The surface this binder covers on the DUF1643 domain-containing protein of the Acinetobacter calcoaceticus/baumannii complex is made mostly of loops, together with the end of a helix and a little strand. It combines a hydrophobic patch, charged side chains and exposed backbone near the C-terminus. All structures and outcomes here are computed, with no measured affinity behind them.

The target sequence is: MSAIFSDCQKHRFRLERQLEGNKVVVAVFGVNPSTADSVNNDSTVKKWIVFANKLEARKLIVGNMFSYISPYVKDLATCGEVTNIENEKHLEDIIRDADVLIACWGARSKVRAALRPYFDQLMVKLKNSNKPVYCFGYTKYGDPRHVGRIPYSTLLQLIQK

The starting design, a helical minibinder of 80 residues, is: GPGESPEERERRLRAIAERLAAALPAAGIDDLNEARAAASAYLQERLRLTPEDVLITLQFFTSAHFKGMVDDRERRERQQ

Predicted starting complex, target first:
């Protein structure tokens, strides 16, 4: 288990969980980090572990569109810095380190308009990798679904390039 | 079927999934969406599995598909 934070501790760039599966490394990309740290899981990370275990992964890596830590997406509207220049570097490292990339950040309507271009930018970054990108389906406006309300029986689908 | 333990059912469904995950790329169907659609049709129409067993098998199929991707990449890297 590990997690990488900014020096000020307000940003989390990467979280890892070792699993018992085969050789496959799964990366998931959310909207922003919540309360999970080096040893503690929040509810979203717990769900990610269940899905990663169904894929028989040996490791889960968690990255996020925005690096600012909050259990509430609405706090991105009032925080000073929603992301950090370091986050971009960590996202590149996560993409490199994983075999399977899963987009799961949810609807852009949850953030203010000024932040919505980041949704397209992250999708482009994932699609421009040499790796296939998956999701659990799409919101009404075409964003990859967040796991919060999807059944554990939901199957991954490939995102077309 | 009746008399099959949960562990026996899981082994049977996983074996089916693994065979399909190996066979479909060899037939040129290696995109996950396309491969899963073909696998789903086979499970329903040829094997006549229940909807529940189809779903379980497709979950194993997805895992086997990803393992196959990693195996193929590792093989290519050894040949470089």
């Amino acid at each position: 288990m590990s997690a990488i934070f900014s020096d000020c501790q307000k940003h989390r760039f990467r979280l890892e969980r070792q699993l018992e599966g085969n050789k496959v490394v799964v990366a998931v990309f959310g909207v922003n980090p919540s309360t999970a740290d080096s040893v503690n899981n929040d509810s979203t990370v717990k769900k990610w572990i269940v899905f990663a275990n169904k894929l028989e992964a040996r490791k889960l890596i968690v990255g996020n569109m925005f690096s600012y830590i909050s259990p509430y997406v609405k706090d991105l509207a009032t925080c000073g810095e929603v992301t950090n220049i370091e986050n971009e570097k960590h996202l590149e490292d996560i993409i490199r380190d994983a075999d399977v990339l899963i987009a799961c950040w949810g609807a852009r309507s949850k953030v203010r308009a000024a932040l919505r271009p980041y949704f397209d930018q992250l999708m482009v970054k994932l699609k421009n990798s040499n790796k296939p990108v998956y999701c659990f389906g799409y919101t009404k406006y075409g964003d990859p679904r967040h796991v919060g309300r999807i059944p554990y029986s939901t199957l991954l689908q490939l995102i077309q390039k | 079927g009746p008399g099959e333990s949960p562990e026996e059912r899981e082994r049977r469904l996983r074996a089916i999934a693994e065979r399909l995950a190996a066979a479909l790329p060899a037939a040129g169907i290696d995109d996950l969406n396309e491969a899963r659609a073909a696998a789903s049709a086979y499970l329903q129409e040829r094997l006549r599995l229940t909807p529940e067993d189809v779903l379980i098998t497709l979950q194993f199929f997805t895992s086997a598909h990803f393992k196959g991707m990693v195996d193929d990449r590792e093989r290519r890297e050894r040949q470089q």

From the binder's third helix, Phe66 rests against the target's Val24, Leu55, Val100, Tyr134 and Leu156. From its second, Asn33 and Arg36 hydrogen-bond to the backbone of target Leu158 and Leu156, respectively. Each mutant is made from, and compared with, the incumbent, the best design so far.

With S63P, the modelled interface deteriorates sharply. The binder's Ser63, in the third helix, lies against target Leu55 and Glu56, hydrogen-bonding to the backbone of the former and to the latter. The mutant cannot be placed with confidence, plausibly because proline lacks an amide hydrogen and distorts the helix.

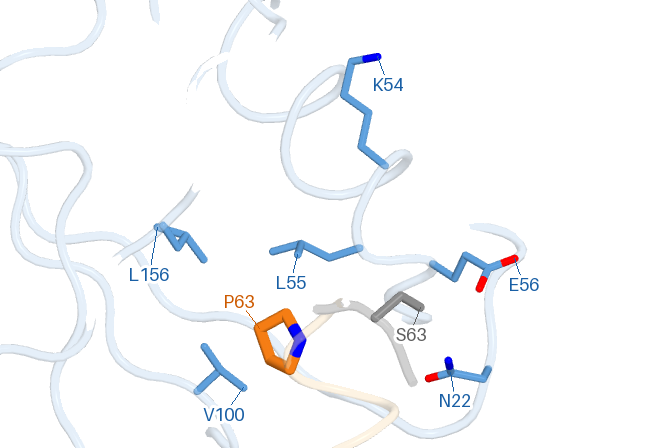
S63P laid onto the earlier pose near target Lys54, Leu55 and Glu56, with the old side chain gray, the new one orange and target residues blue. In every panel, a dashed line is a polar contact in that particular model; the text counts only contacts that most of the models share.

R36Y, R73K and E74I together also bring a large deterioration. In the incumbent, Arg36 contacts target Leu155 as well as the Leu156 backbone, while Arg73 and Glu74 form salt bridges with target Asp99 and Lys23. No reliable pose emerges, and the blame cannot be divided from this mutant alone.

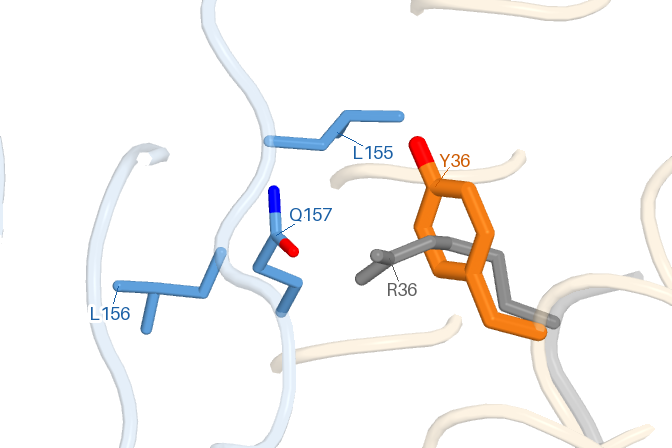
R36Y superimposed on the earlier pose, beside target Leu155, Leu156 and Gln157.

S63A improves the modelled interface greatly and becomes the incumbent. Alanine gives up the serine's hydrogen bonds but still sits against target Leu55 and Glu56. Presumably those bonds barely repay the cost of desolvating a hydroxyl, whereas a methyl group suits both the helix and the neighbouring leucine.

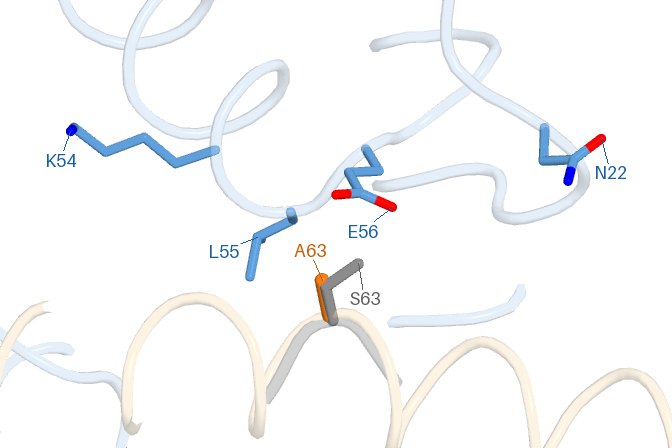
S63A with target Asn22, Lys54, Leu55 and Glu56.

Adding R36Q, A38I and F66I improves it again, and all three are carried forward. The binder's Gln36 keeps the bond to the target's Leu156 backbone but leaves Leu155, and position 38 has no persistent contact before or after. Ile66 holds the same hydrophobic patch as phenylalanine, apart from Val24. Elsewhere, binder Gln59 gains a hydrogen bond to target Lys54 and binder Leu32 reaches Gln157, while binder Thr62, Ala63 and Met69 shed contacts. The binder may be seating itself differently, but no one substitution can take the credit.

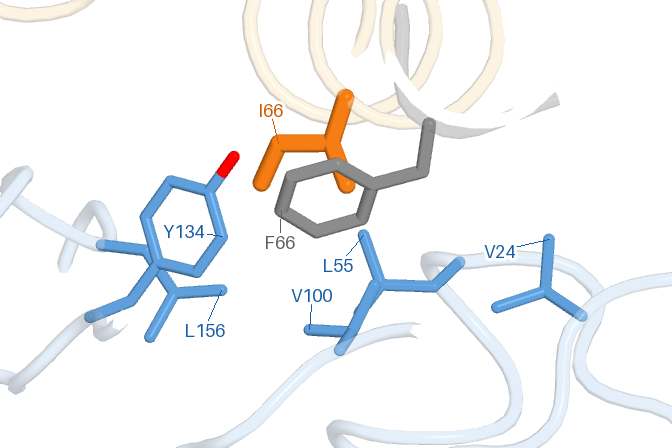
F66I among target Val24, Leu55, Val100, Tyr134 and Leu156.

Under Q36Y the modelled interface deteriorates badly. The incumbent's glutamine bonds to the target's Leu156 backbone, and with tyrosine there is again no trustworthy pose. Arginine and glutamine are both flexible hydrogen-bond donors, so I suspect a rigid ring cannot fit the same approach.

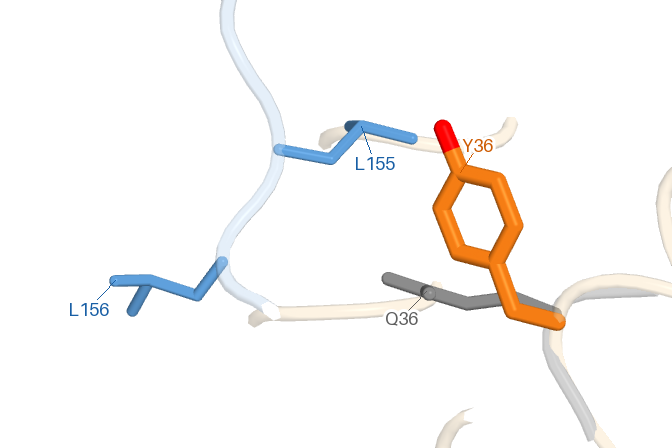
Q36Y overlaid on the earlier pose, next to target Leu155 and Leu156.

D71Q leaves the modelled interface essentially unchanged. The binder's Asp71, late in the third helix, forms a salt bridge with target Lys23, which glutamine only grazes. Binder Lys67 and Val70 pick up contacts with target Leu55 and Val24, perhaps compensating.

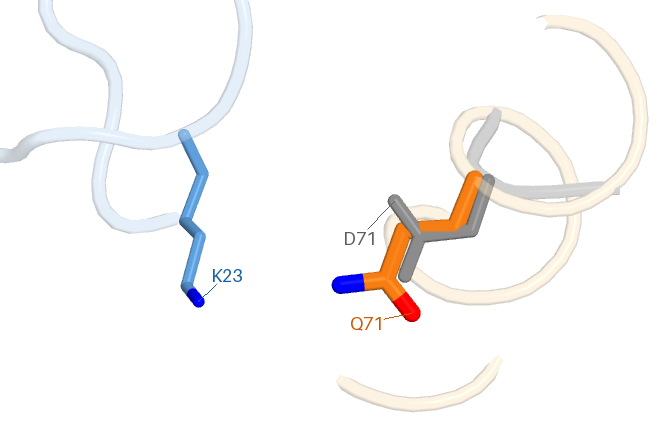
D71Q beside target Lys23.

R14Y makes no appreciable difference either. Arg14 reaches from the binder's first helix to pair with target Glu56, and tyrosine scarcely meets that residue. The ion pair seems dispensable, possibly because binder Lys67 also pairs with Glu56.

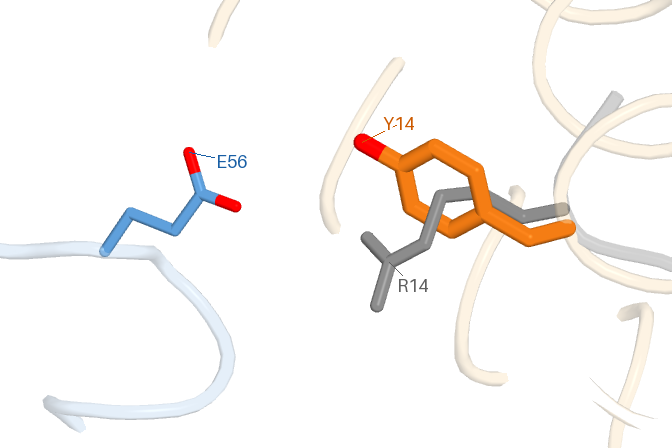
R14Y beside target Glu56.

With D71T, the modelled interface holds level. Threonine replaces the salt bridge to target Lys23 with a hydrogen bond. As with glutamine, losing the charge costs little, as one might expect if water competes for this lysine.

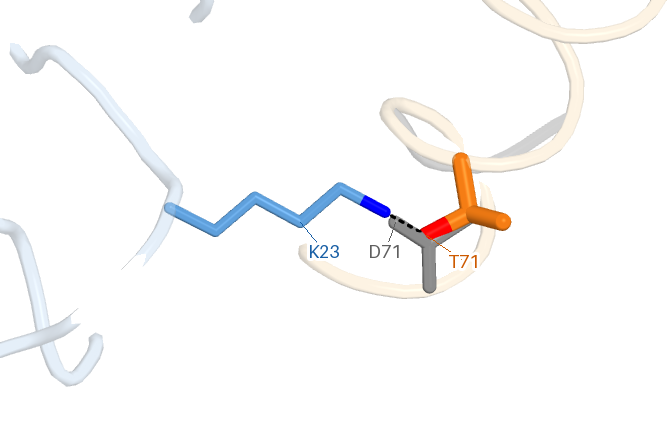
D71T and target Lys23.

The combination of R14K, L32S and D71Y makes the modelled interface deteriorate. Binder Lys14 preserves the bridge to target Glu56, and Tyr71 leans on target Lys23. In the second helix, Leu32 had covered target Tyr134 and Gln157; serine instead hydrogen-bonds to Tyr134 and touches Leu158. Despite some new contacts elsewhere, binder Gln59 loses target Leu155 and Ile66 loses Leu156. Since positions 14 and 71 have tolerated change, the missing leucine is the likeliest cause, though it is not isolated.

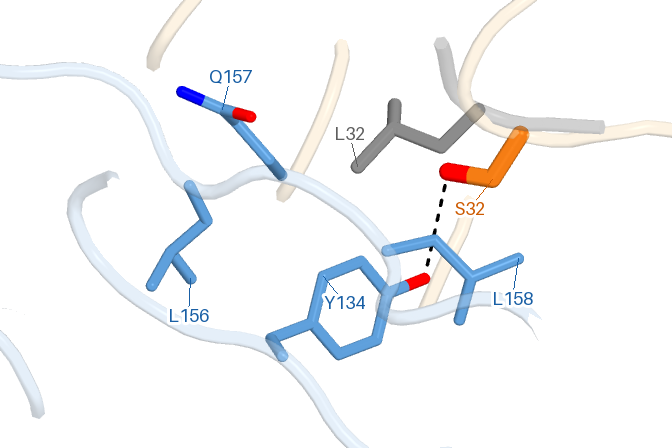
L32S with target Tyr134, Leu156, Gln157 and Leu158.

A63V neither improves nor harms the modelled interface. Valine keeps alanine's contact with target Leu55 and extends to Lys54, but binder Gln59 loses its bond to that lysine, and the binder's own Leu55 leaves target Ser153. There is apparently room for a slightly larger nonpolar group, with no net reward.

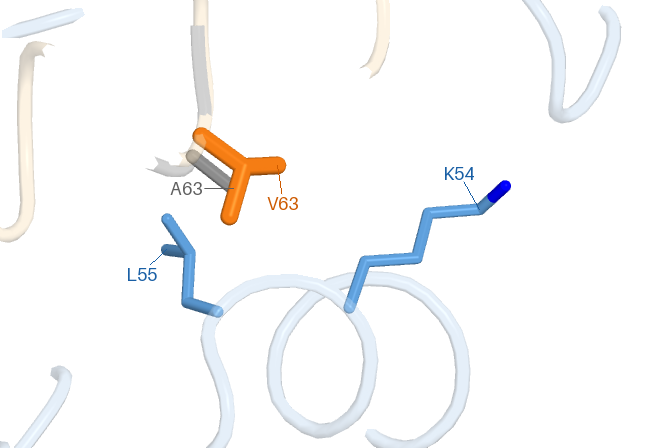
A63V against target Lys54 and Leu55.

Deterioration follows when L32A, L55M and E74D are combined. Binder Ala32 touches target Leu158 in place of Tyr134 and Gln157, and binder Met55 shifts from Ser153 to Leu155. Asp74 pairs with target Lys23, where the incumbent's glutamate sits near the like-charged Asp99. Binder Gln59 gains backbone bonds but loses target Leu155, and both Gln36 and Ile66 let go of Leu156. Again a smaller residue 32 accompanies looser packing, which suggests, without proving, that leucine's bulk matters.

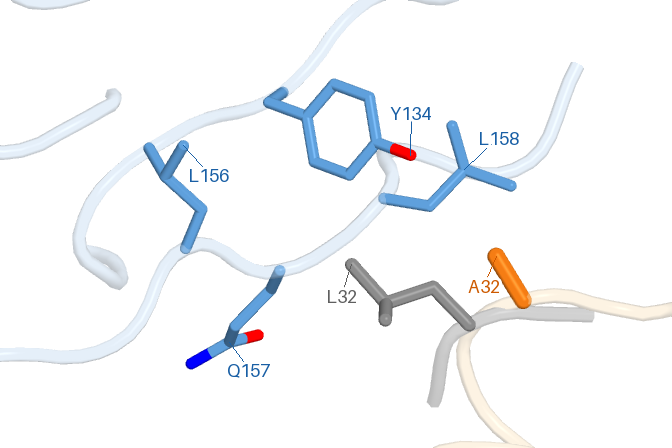
L32A with target Tyr134, Leu156, Gln157 and Leu158.

Q59N, D71S and R73Q together leave the modelled interface about where it was. Binder Asn59 retains the bond to target Lys54 and the contact with Leu155, and bonds to the Ser153 backbone, so the shorter amide seems to do the same job. Ser71 trades the salt bridge with target Lys23 for a hydrogen bond. Gln73 drops arginine's bond to the target's Asp99 backbone, at no evident cost.

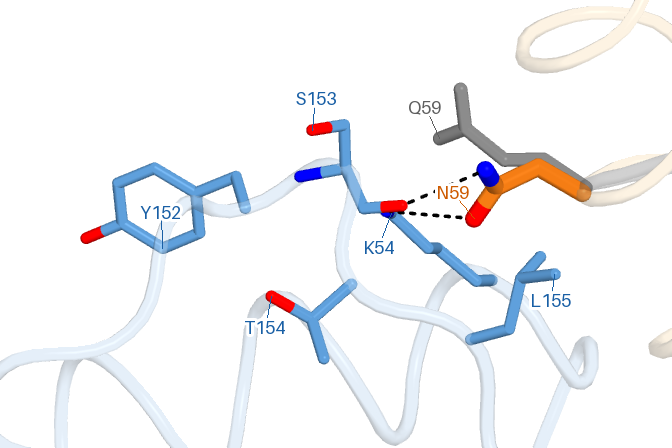
Q59N near target Lys54, Ser153 and Leu155.

The modelled interface deteriorates steeply with Q36D, K67N and R73H. Binder Asp36 hardly reaches target Leu156, and a carboxylate cannot donate a hydrogen bond as glutamine can. Asn67 exchanges lysine's salt bridge to target Glu56 for contact with Lys23 and a bond to the Leu55 backbone. His73 loses the Asp99 backbone. That last loss was tolerated in the previous mutant, so positions 36 and 67 are the stronger suspects.

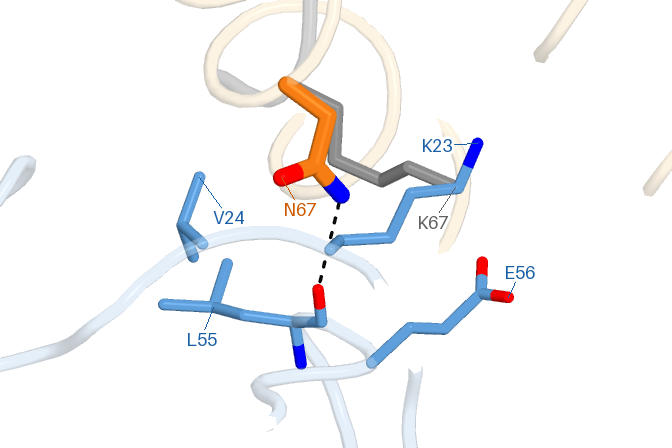
K67N among target Lys23, Val24, Leu55 and Glu56.

N33Q, on its own, causes a large deterioration. Like asparagine, the binder's Gln33 touches target Leu158 and bonds to its backbone, and it adds Gln157, so the local contacts do not explain the result. Further off, binder Leu32 and Glu74 gain contacts, but Ile66 loses target Leu55 and Leu156. Perhaps the extra methylene levers the binder away from the hydrophobic patch.

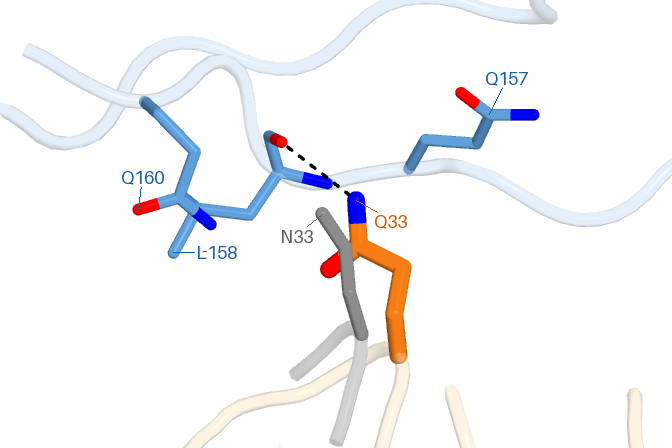
N33Q alongside target Gln157, Leu158 and Gln160.

For E74D alone, the modelled interface is little changed. The binder's aspartate gains a salt bridge to target Lys23 but, like glutamate, remains close to Asp99, so repulsion probably persists. This points to L32A or L55M as the trouble in the earlier combination.

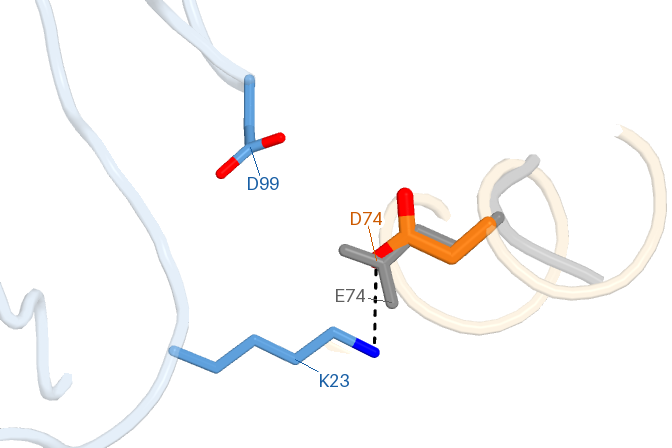
E74D with target Lys23 and Asp99.

L58G, A63G and R73I make the modelled interface deteriorate severely. They remove the binder side chains that touch target Leu155, Leu55 and the Asp99 backbone, respectively, and no dependable pose is found. Glycines likely cost the third helix both packing and stability, though the individual effects are unresolved.

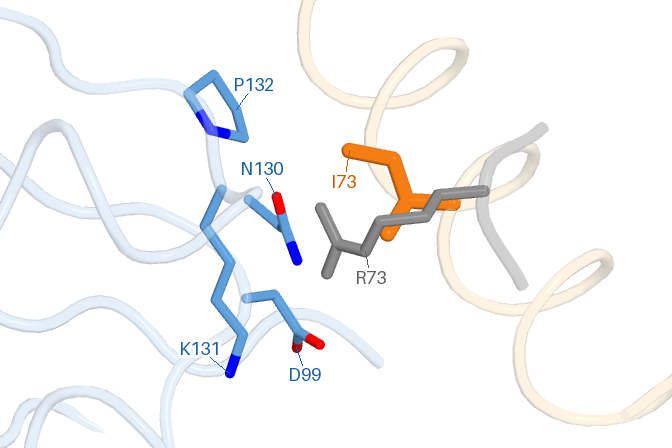
R73I placed on the earlier pose, near target Asp99, Asn130, Lys131 and Pro132.

With K67R, D72A and E74K, the modelled interface improves, and the mutant becomes the incumbent. Binder Arg67 keeps lysine's salt bridge to target Glu56, adds packing against Glu56 and Lys23, and bonds to the Lys54 backbone, as suits a broad guanidinium with several donors. Position 72 stays clear of the target. Lys74 turns the like-charge approach to target Asp99 into a salt bridge, although it now lies near target Arg58, and binder Val70 gains target Val24. Either basic residue could account for the improvement.

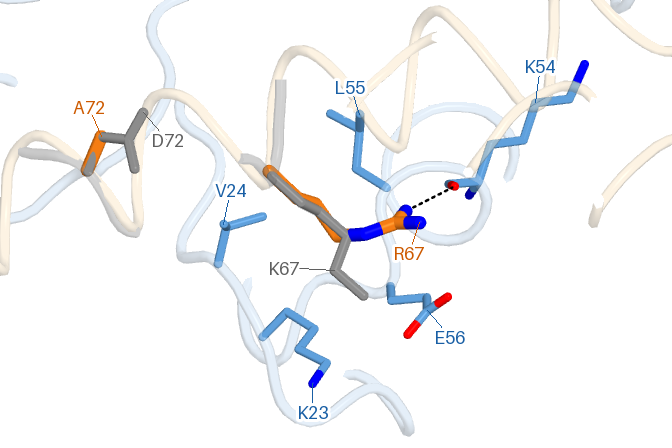
K67R and D72A, with target Lys23, Val24, Lys54, Leu55 and Glu56.

This is the best design overall, carrying R36Q, A38I, S63A, F66I, K67R, D72A and E74K. Its modelled interface is confidently predicted and greatly improved over the start.

Its sequence is: GPGESPEERERRLRAIAERLAAALPAAGIDDLNEAQAIASAYLQERLRLTPEDVLITLQFFTAAHIRGMVDARKRRERQQ

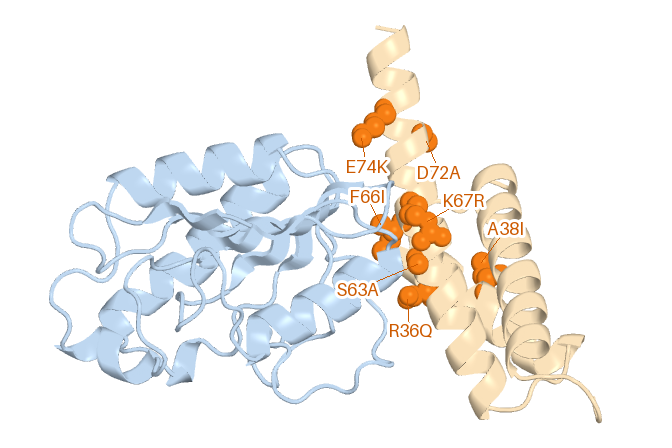
The final complex, with the target pale blue, the binder pale orange and side chains that differ from the start as orange spheres.

For this target, the predictions favor a hydrophobic centre flanked by well-placed hydrogen-bond donors. Binder position 66 wants a sizeable nonpolar side chain, such as isoleucine, against target Leu55, Val100, Tyr134 and Leu156; contact with Leu156 is lost in several poorer mutants. Position 63 wants alanine or valine, and the leucines at 32 and 58 are probably worth keeping. Along the target's C-terminal backbone, the predictions favor asparagine at binder position 33 and a flexible donor such as glutamine at 36, with an amide at 59 facing target Lys54. Basic residues at binder positions 67 and 74 appear to suit target Glu56 and Asp99, while 14 and 71 are permissive. Avoid proline at 63, tyrosine at 36 and glutamine at 33; aspartate at 36 and glycines in the third helix also look risky, though they were tried only in combination.